Shaping a nanobody against the Rof antiterminator from Alkalimonas

The chemical problem at this site on the transcriptional antiterminator Rof was its mixed character. Strands carrying leucine, valine and alanine lay among polar side chains, exposed backbone and a loop with both glycine and glutamate. A binder had to cover the greasy parts while repaying each polar group it buried for the water it lost.

Target sequence: MIIDCDQHDWVEIFCLRRQLLLLNLLDGTALTVRATDTRNTVEQEYLLCETASGERAIPMLAIASIQPLHDCGQTDGEAIQLKLQEAPK

Starting nanobody (VHH): EVQLVESGGGLVQPGGSLRLSCTTSTSLSRFTQSGWYRQAPGKQRELVASIARGGNTNYADSMKGRFTISRDNARNTVFLEMNNLTTEDTAVYYCNAVEVRGLGEAERYWGQGTQVTVSS

In silico complex, binder last:
């Protein structure tokens, strides 16, 4: 399972901007992170990010939604719900 | 102390409607997002809807067109209007809110939950 192409585009933009994000995880956890890159393995995709305790890789499949933030903490546009789709091929 | 209190749950027949309310003990402007999750027996808790401080809303795909999130900032209340309910909507619905103050400074608050049961 992978995320939608449109959502991939947004995640890439967040990484290019090193955007502050509020991640709402499927387990109910809220995390604020700074997007840095993505990493793909044969098993799944990861968001690479900077956290308060250092760099982390967070599985894309663990994320329910992403709310981009301005550095001041105000919301920067709409939240993105991650939609799952079957990987091509 | 942040407290979230849900009301409006109950028993309803398929095709019916309910409106859930969540009143917070503090100003809604304190929260980056507010919204609703639900958990049905034997399933993981899932996002239903959220509304951001700026007013942007987000819905799970299965709820689009049937559920509407809104808020009244003056009364510190978030609403979930649920229409055309089916038995698959039976769950405990949880109000929640997230406060963000910076990198690594996020806290989510949960209500106690309100039961919604769709049954004939």
């Amino acid at each position: 399972m992978i995320i939608d192409c449109d959502q991939h585009d947004w995640v890439e933009i967040f990484c290019l901007r090193r955007q502050l994000l509020l991640l709402n995880l499927l387990d109910g956890t809220a995390l604020t992170v700074r997007a840095t890159d993505t990493r793909n393995t044969v098993e799944q995709e990861y968001l690479l990010c900077e956290t308060a305790s250092g760099e982390r890789a967070i599985p894309m499949l663990a994320i329910a939604s992403i709310q981009p933030l301005h550095d001041c903490g105000q919301t920067d546009g709409e939240a993105i719900q991650l939609k799952l789709q079957e990987a091509p091929k | 102390e942040v407290q979230l209190v849900e009301s409006g749950g109950g028993l309803v027949q398929p095709g019916g409607s309910l409106r859930l309310s969540c009143t917070t003990s503090t100003s809604l402007s304190r929260f980056t997002q507010s919204g609703w999750y639900r958990q049905a027996p034997g399933k993981q808790r899932e996002l239903v809807a959220s509304i951001a401080r700026g007013g942007n809303t987000n819905y799970a795909d299965s709820m689009k067109g049937r559920f509407t999130i809104s808020r009244d900032n003056a009364r510190n209340t978030v609403f979930l209007e649920m229409n055309n309910l089916t038995t698959e909507d039976t769950a405990v619905y949880y109000c929640n809110a997230v406060e963000v103050r910076g990198l690594g400074e996020a806290e989510r608050y949960w209500g106690q939950g309100t039961q919604v049961t769709v049954s004939s």

Residues are numbered sequentially along each chain, not by an antibody scheme. All structures and binding changes here were computed predictions, and none was measured.

In the starting model, the binder's CDR3 lay along the target strand around Ala30 and Thr32, its CDR1 met target Leu22, Asn24 and Gln67, and its CDR2 faced the target loop from Thr75 to Ala79. Each step applied one or more swaps to the reference, meaning the best design up to that point.

Step 1. Gly102Val added a branched side chain in CDR3, where the glycine backbone had hydrogen-bonded to target Thr32. After this swap, the binder was predicted to bind more loosely, and the reference stood. The variant could not be placed reliably on the target. Glycine permits backbone angles that valine resists, so the loop may have needed that freedom.

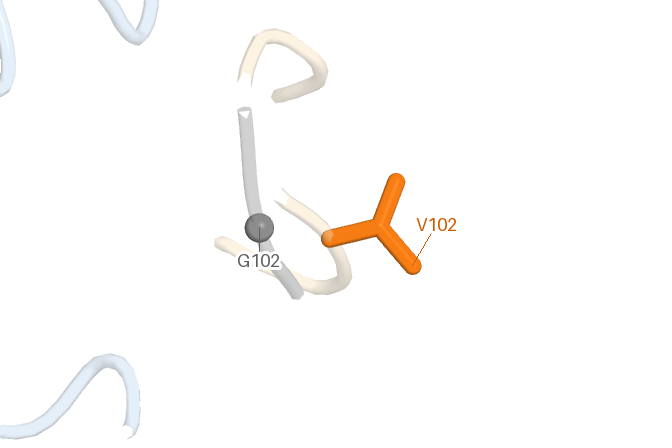
Gly102Val, with the old side chain gray and the new one orange; target residues, blue in these close-ups, are too distant to appear here. The close-ups each come from a single predicted structure, whose polar contacts are dashed; only those that persist from model to model count as bonds in the text.

Step 2. Asn58Asp+Val98Thr+Leu103Ile changed three binder contacts. Asn58 had hydrogen-bonded to the backbone of target Ala79, Val98 had rested on target Leu22 and Ala30, and Leu103 on target Leu20, Val33 and Thr51. As a result of the trio, predicted affinity was lost, and it was dropped. No dependable pose emerged. A lost hydrogen-bond donor, a hydroxyl on a nonpolar patch or an altered branch point could each have been responsible.

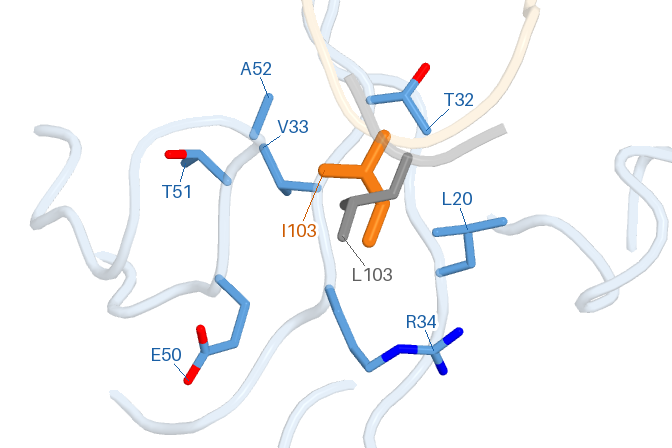
Leu103Ile beside target Leu20, Val33 and Thr51.

Step 3. Ala52Asn lengthened a CDR2 residue that had touched only target Thr75. With it applied, predicted binding went up, and the variant became the reference. Asn52 kept that contact, lay against target Gln67, and hydrogen-bonded to both Gln67 and the backbone of target Gly77, a bond binder Asn56 gave up. The amide probably helped by bridging a strand and a loop that a methyl group could not span.

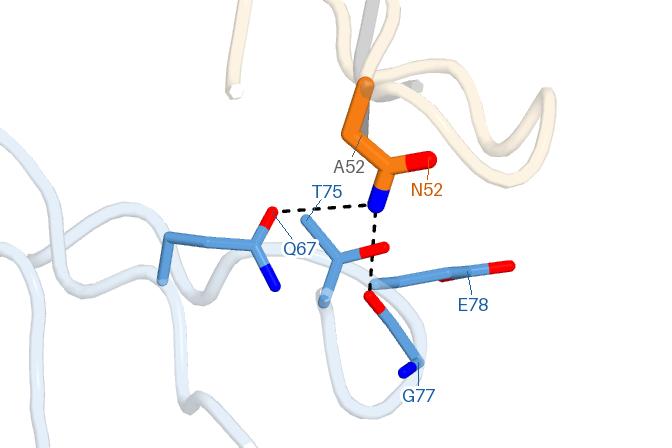
Ala52Asn among target Gln67, Thr75, Gly77 and Glu78.

Step 4. Arg108Asn shortened a CDR3 side chain that had hydrogen-bonded to target Asn24 and the backbone of target Gly28. Due to this swap, the modelled interaction was undermined, so it was discarded. The binder's position became uncertain. Asparagine may have been a poor geometric match for those partners, though there was no trustworthy structure to confirm it.

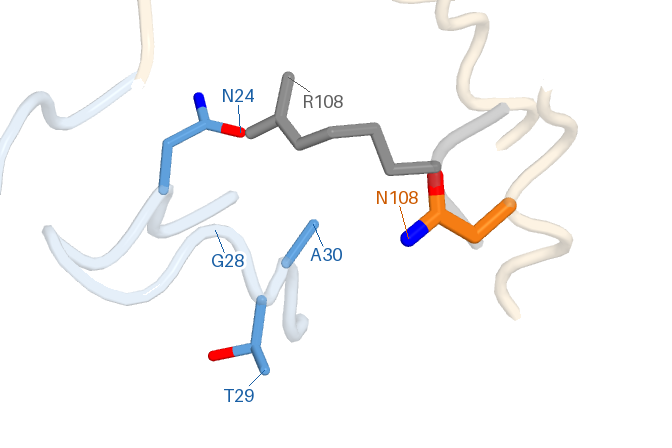
Arg108Asn near target Asn24, Gly28 and Ala30.

Step 5. Val100Thr+Arg108Ser put two hydroxyls into CDR3. Val100 had leaned on target Leu22 and Thr32, while Arg108 still bonded to target Asn24 and Gly28. The predicted verdict was stabilizing, and both swaps were carried forward. Thr100 kept the Leu22 contact, Ser108 kept the Gly28 backbone bond, and binder Trp110 gained its own bond to that backbone, although binder Gln33 let go of target Gln67. A small serine may have let Trp110 settle, but neither swap was tested alone. Arginine was evidently dispensable in this combination.

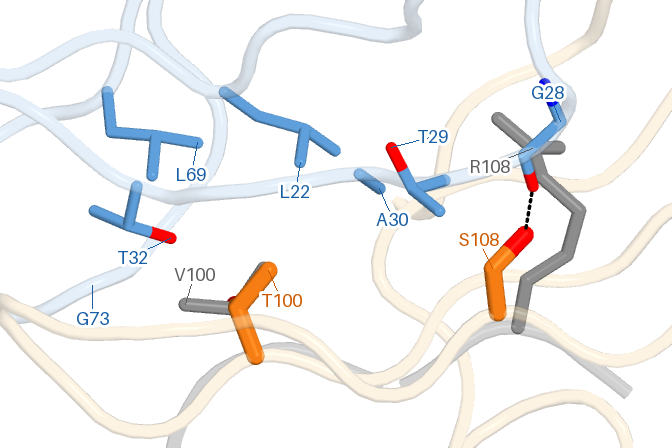
Val100Thr+Arg108Ser with target Leu22, Gly28, Ala30 and Thr32.

Step 6. Arg53Ser+Gly104Asp+Ala106Thr spanned CDR2 and CDR3. Arg53 had grazed target Gly73 through Thr75, Gly104 had paired backbones with target Thr32, and Ala106 had done so with target Ala30 while touching Ala30 and Leu31. After these swaps, the binder was expected to hold less tightly, and the reference stayed. Ser53 bonded to target Thr75, Asp104 reached target Ala52, and Thr106 bonded to target Thr32 but lost the Ala30 backbone pairing. Binder contacts with target Leu22, Gln67 and Gly77 also loosened, so the new bonds may have come at the expense of overall fit.

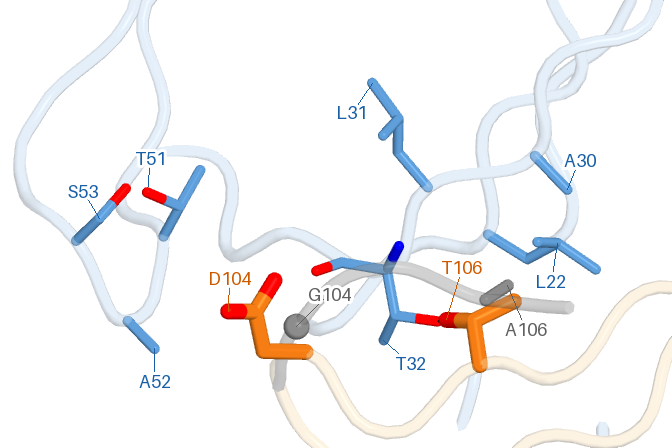
Gly104Asp+Ala106Thr near target Ala30, Leu31, Thr32 and Ala52.

Step 7. Asn52Phe+Leu103His introduced two rings. Asn52 had linked target Gln67, Thr75 and Gly77, and Leu103 had sat against target Val33 and Thr51. Predicted affinity fell sharply as a result, and the pair was rejected. No convincing complex formed. Phenylalanine could not reproduce the amide's hydrogen bonds, and histidine brought polarity to a largely nonpolar spot; either might have been enough.

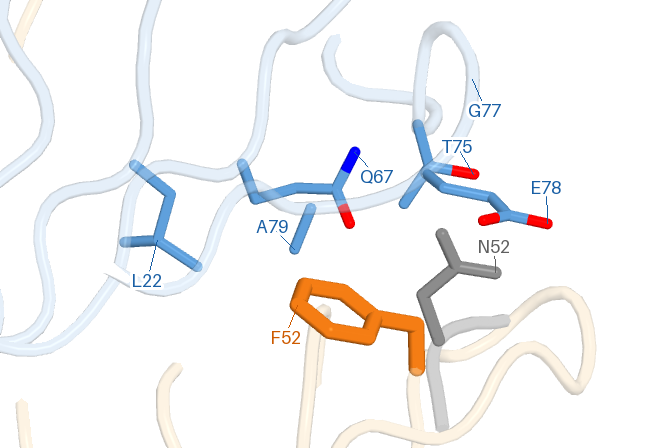
Asn52Phe facing target Gln67, Thr75 and Gly77.

Step 8. Glu105Tyr replaced a CDR3 acid that had only brushed target Ala30 and Leu31. With tyrosine there, computed binding went up, giving a new reference. The ring made only glancing contact with target Thr32, and the backbone bond to that residue passed from binder Gly104 to Leu103. These contacts did not explain the gain; a shift in loop shape or the removal of charge might have contributed.

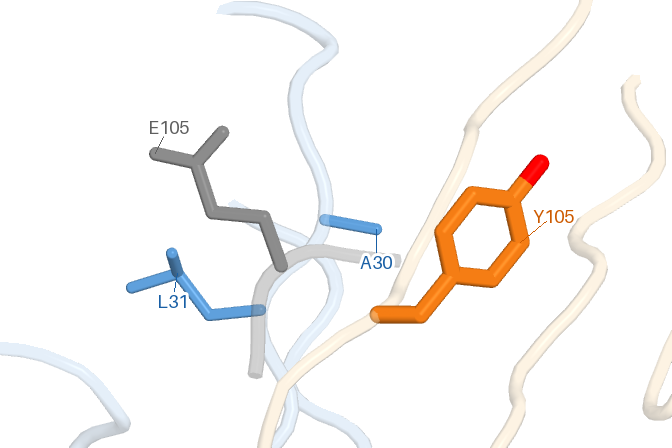
Glu105Tyr next to target Ala30 and Leu31.

Step 9. Asn58Leu+Tyr59Ile+Ala106Thr again involved CDR2 and CDR3. Asn58 had touched target Ala79, Tyr59 had skimmed target Gln81, and Ala106 had covered target Ala30 and Leu31. Due to these swaps, the predicted interaction was reinforced, and all three were kept. Leu58 stretched across target Ala79, Ile80 and Gln81, while Ile59 made no lasting contact. Thr106 retained alanine's contacts and hydrogen-bonded to target Thr32, as did binder Thr100, which left target Leu22. Broader nonpolar coverage and hydroxyl pairing were both plausible causes, but Ala106Thr had also been part of the setback in step 6, and no swap earned individual credit.

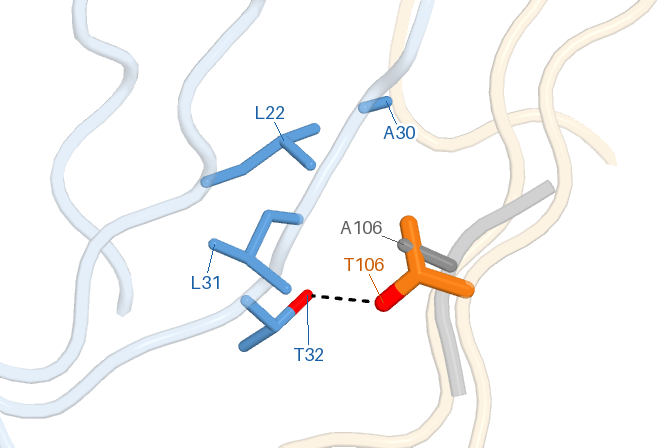
Ala106Thr against target Leu22, Ala30, Leu31 and Thr32.

Step 10. Gln33Asp+Leu103Asp placed acids in CDR1 and CDR3. Gln33 had lain on target Leu22 and bonded to target Asn24, and Leu103 had nestled against target Leu20, Thr32 and Val33. The modelled verdict was strongly destabilizing, leaving the reference unchanged. The variant had no credible docking position. Both carboxylates would have faced leucines, probably a costly place to shed water, though their effects could not be separated.

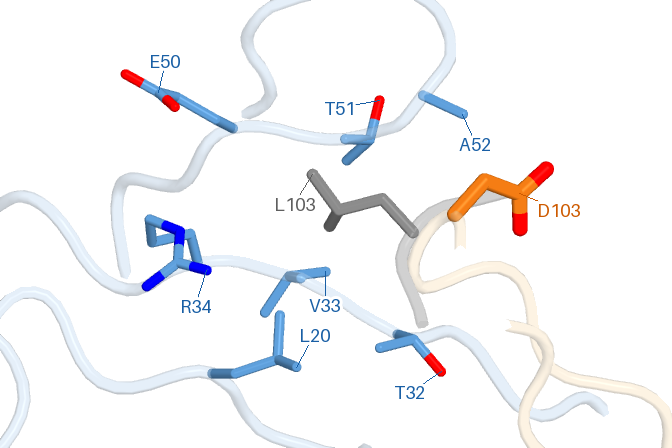
Leu103Asp laid onto the reference pose, near target Leu20, Thr32 and Val33.

Step 11. Asn52Thr shortened the binder side chain that bonded to target Gln67 and Gly77 and touched Thr75. After this swap, predicted binding was weaker, and asparagine stayed. Thr52 touched only Thr75, much as alanine had. Binder Asn56 recovered its Gly77 bond and binder Asp61 gained a backbone bond to target Gln81, without making up the difference. The position apparently needed the amide's reach as well as its polarity.

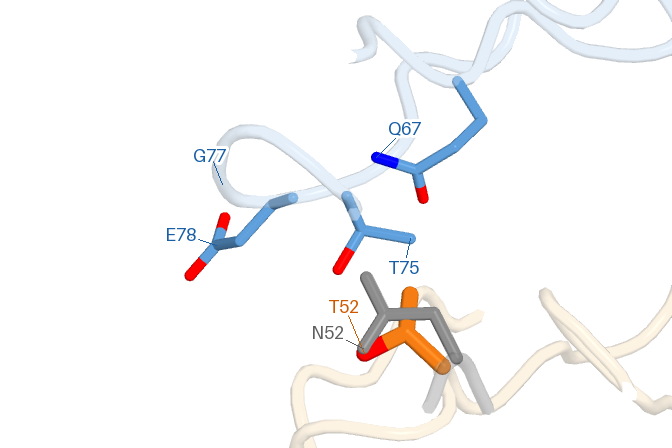
Asn52Thr with target Gln67, Thr75 and Gly77.

Step 12. Ser50Gly removed a CDR2 side chain that had made only faint contact with target Ala79. As a result, much of the predicted affinity was lost, and serine was retained. The model could not settle on a complex. So small a contact hardly accounted for this; glycine may instead have loosened the binder strand supporting CDR2.

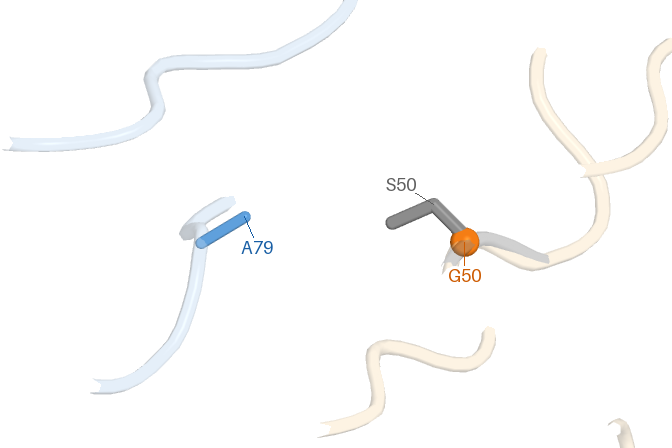
Ser50Gly laid onto the reference pose beside target Ala79.

Step 13. Gly54Asp added an acid to CDR2, where glycine had just reached target Thr75. With it in place, predicted binding stayed about flat, and it was not adopted. Asp54 hydrogen-bonded to Thr75, but at the edge of the interface that bond probably did little more than replace one with water.

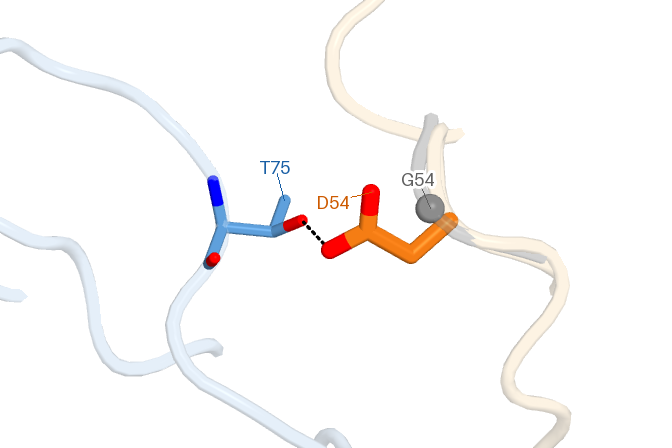
Gly54Asp next to target Thr75.

Step 14. Leu58Glu charged the binder position covering target Ala79, Ile80 and Gln81. Due to this swap, the computed interaction was severely undermined, so leucine remained. No reliable arrangement was found. Glutamate presumably spoiled the nonpolar cover and may have been repelled by nearby target Glu78. This fitted step 2, where aspartate at the same position was part of a losing combination.

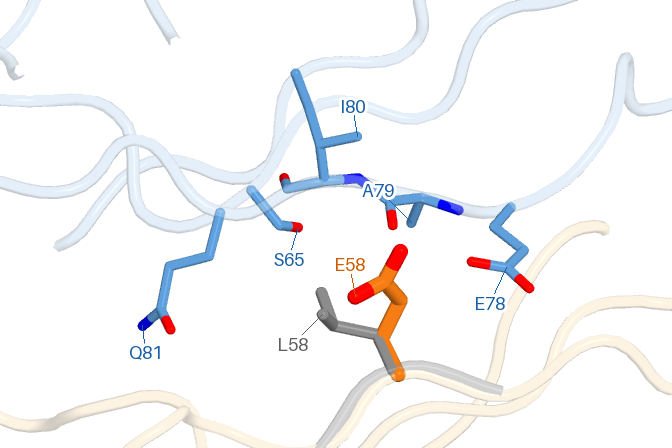
Leu58Glu laid onto the reference pose, near target Glu78, Ala79, Ile80 and Gln81.

Step 15. Asn96Ile altered the base of CDR3, where asparagine had lightly touched target Asn24. The prediction was heavily destabilizing, and the swap was set aside. The binder's placement was again doubtful. The slight original contact offered little explanation, but a branched hydrocarbon might have disturbed the loop's footing or crowded a polar neighbor.

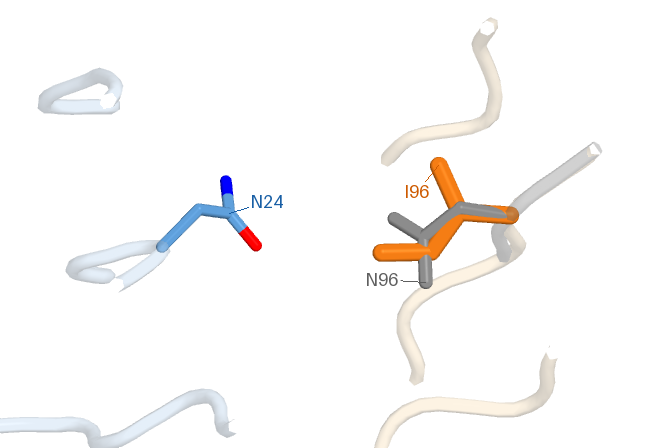
Asn96Ile laid onto the reference pose beside target Asn24.

Step 16. Gly104Tyr put a large ring in CDR3, where glycine had scarcely met target Ala52. After this swap, the binder was predicted to bind much as before, and the reference was kept. Tyr104 rested on that alanine, while binder Thr100 traded its bond to target Thr32 for contact with target Leu22. There seemed to be room for the ring, but little net benefit.

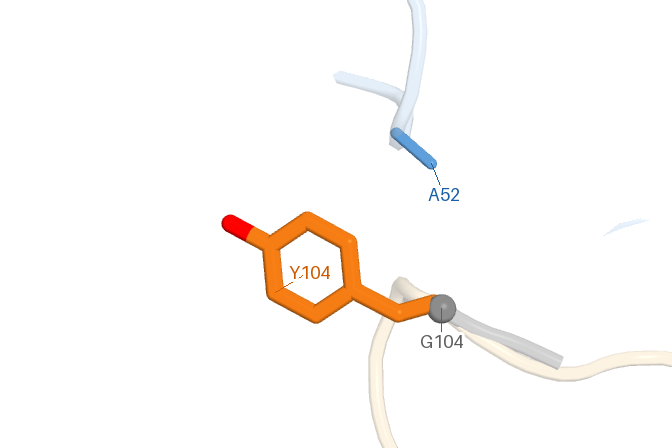
Gly104Tyr against target Ala52.

The best design overall came from step 9 and carried Ala52Asn+Asn58Leu+Tyr59Ile+Val100Thr+Glu105Tyr+Ala106Thr+Arg108Ser. Its interface was modelled with confidence, and it was predicted to bind far better than the starting nanobody.

Final sequence: EVQLVESGGGLVQPGGSLRLSCTTSTSLSRFTQSGWYRQAPGKQRELVASINRGGNTLIADSMKGRFTISRDNARNTVFLEMNNLTTEDTAVYYCNAVETRGLGYTESYWGQGTQVTVSS

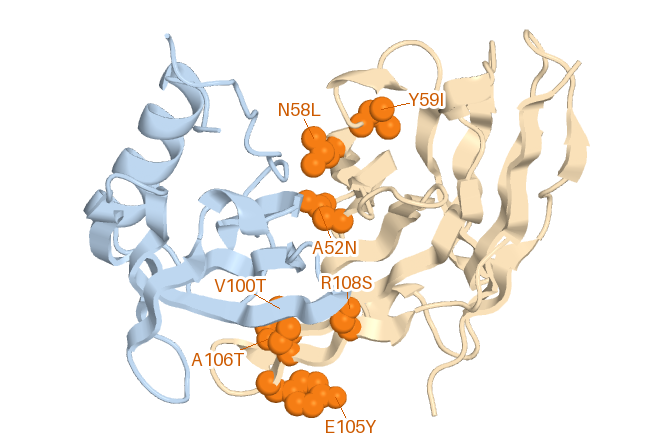
The final complex, with the target pale blue, the binder pale orange and the side chains changed from the start as orange spheres.

The predictions favored a binder that matched this target patch by patch. The clearest preferences were an amide at binder position 52, bridging target Gln67 and Gly77, and leucine over an acid at 58, covering target Ala79 through Gln81. The favored CDR3 set nonpolar Val98 on target Leu22 and Ala30, Leu103 on target Leu20 and Val33, and threonines at 100 and 106 bonded to target Thr32, though these positions were varied only in combinations. Binder Gln33 held target Leu22 and Asn24, Trp110 met target Gly28, and Asp61 formed a salt bridge with target Lys83.

The models also favored tyrosine over glutamate at binder position 105, and keeping binder Ser50, Asn96 and Gly102 despite their modest contacts. They argued against acids on the nonpolar patches and against shortening Asn52 to threonine, and they gave no clear reward for extra peripheral contacts at binder positions 54 and 104.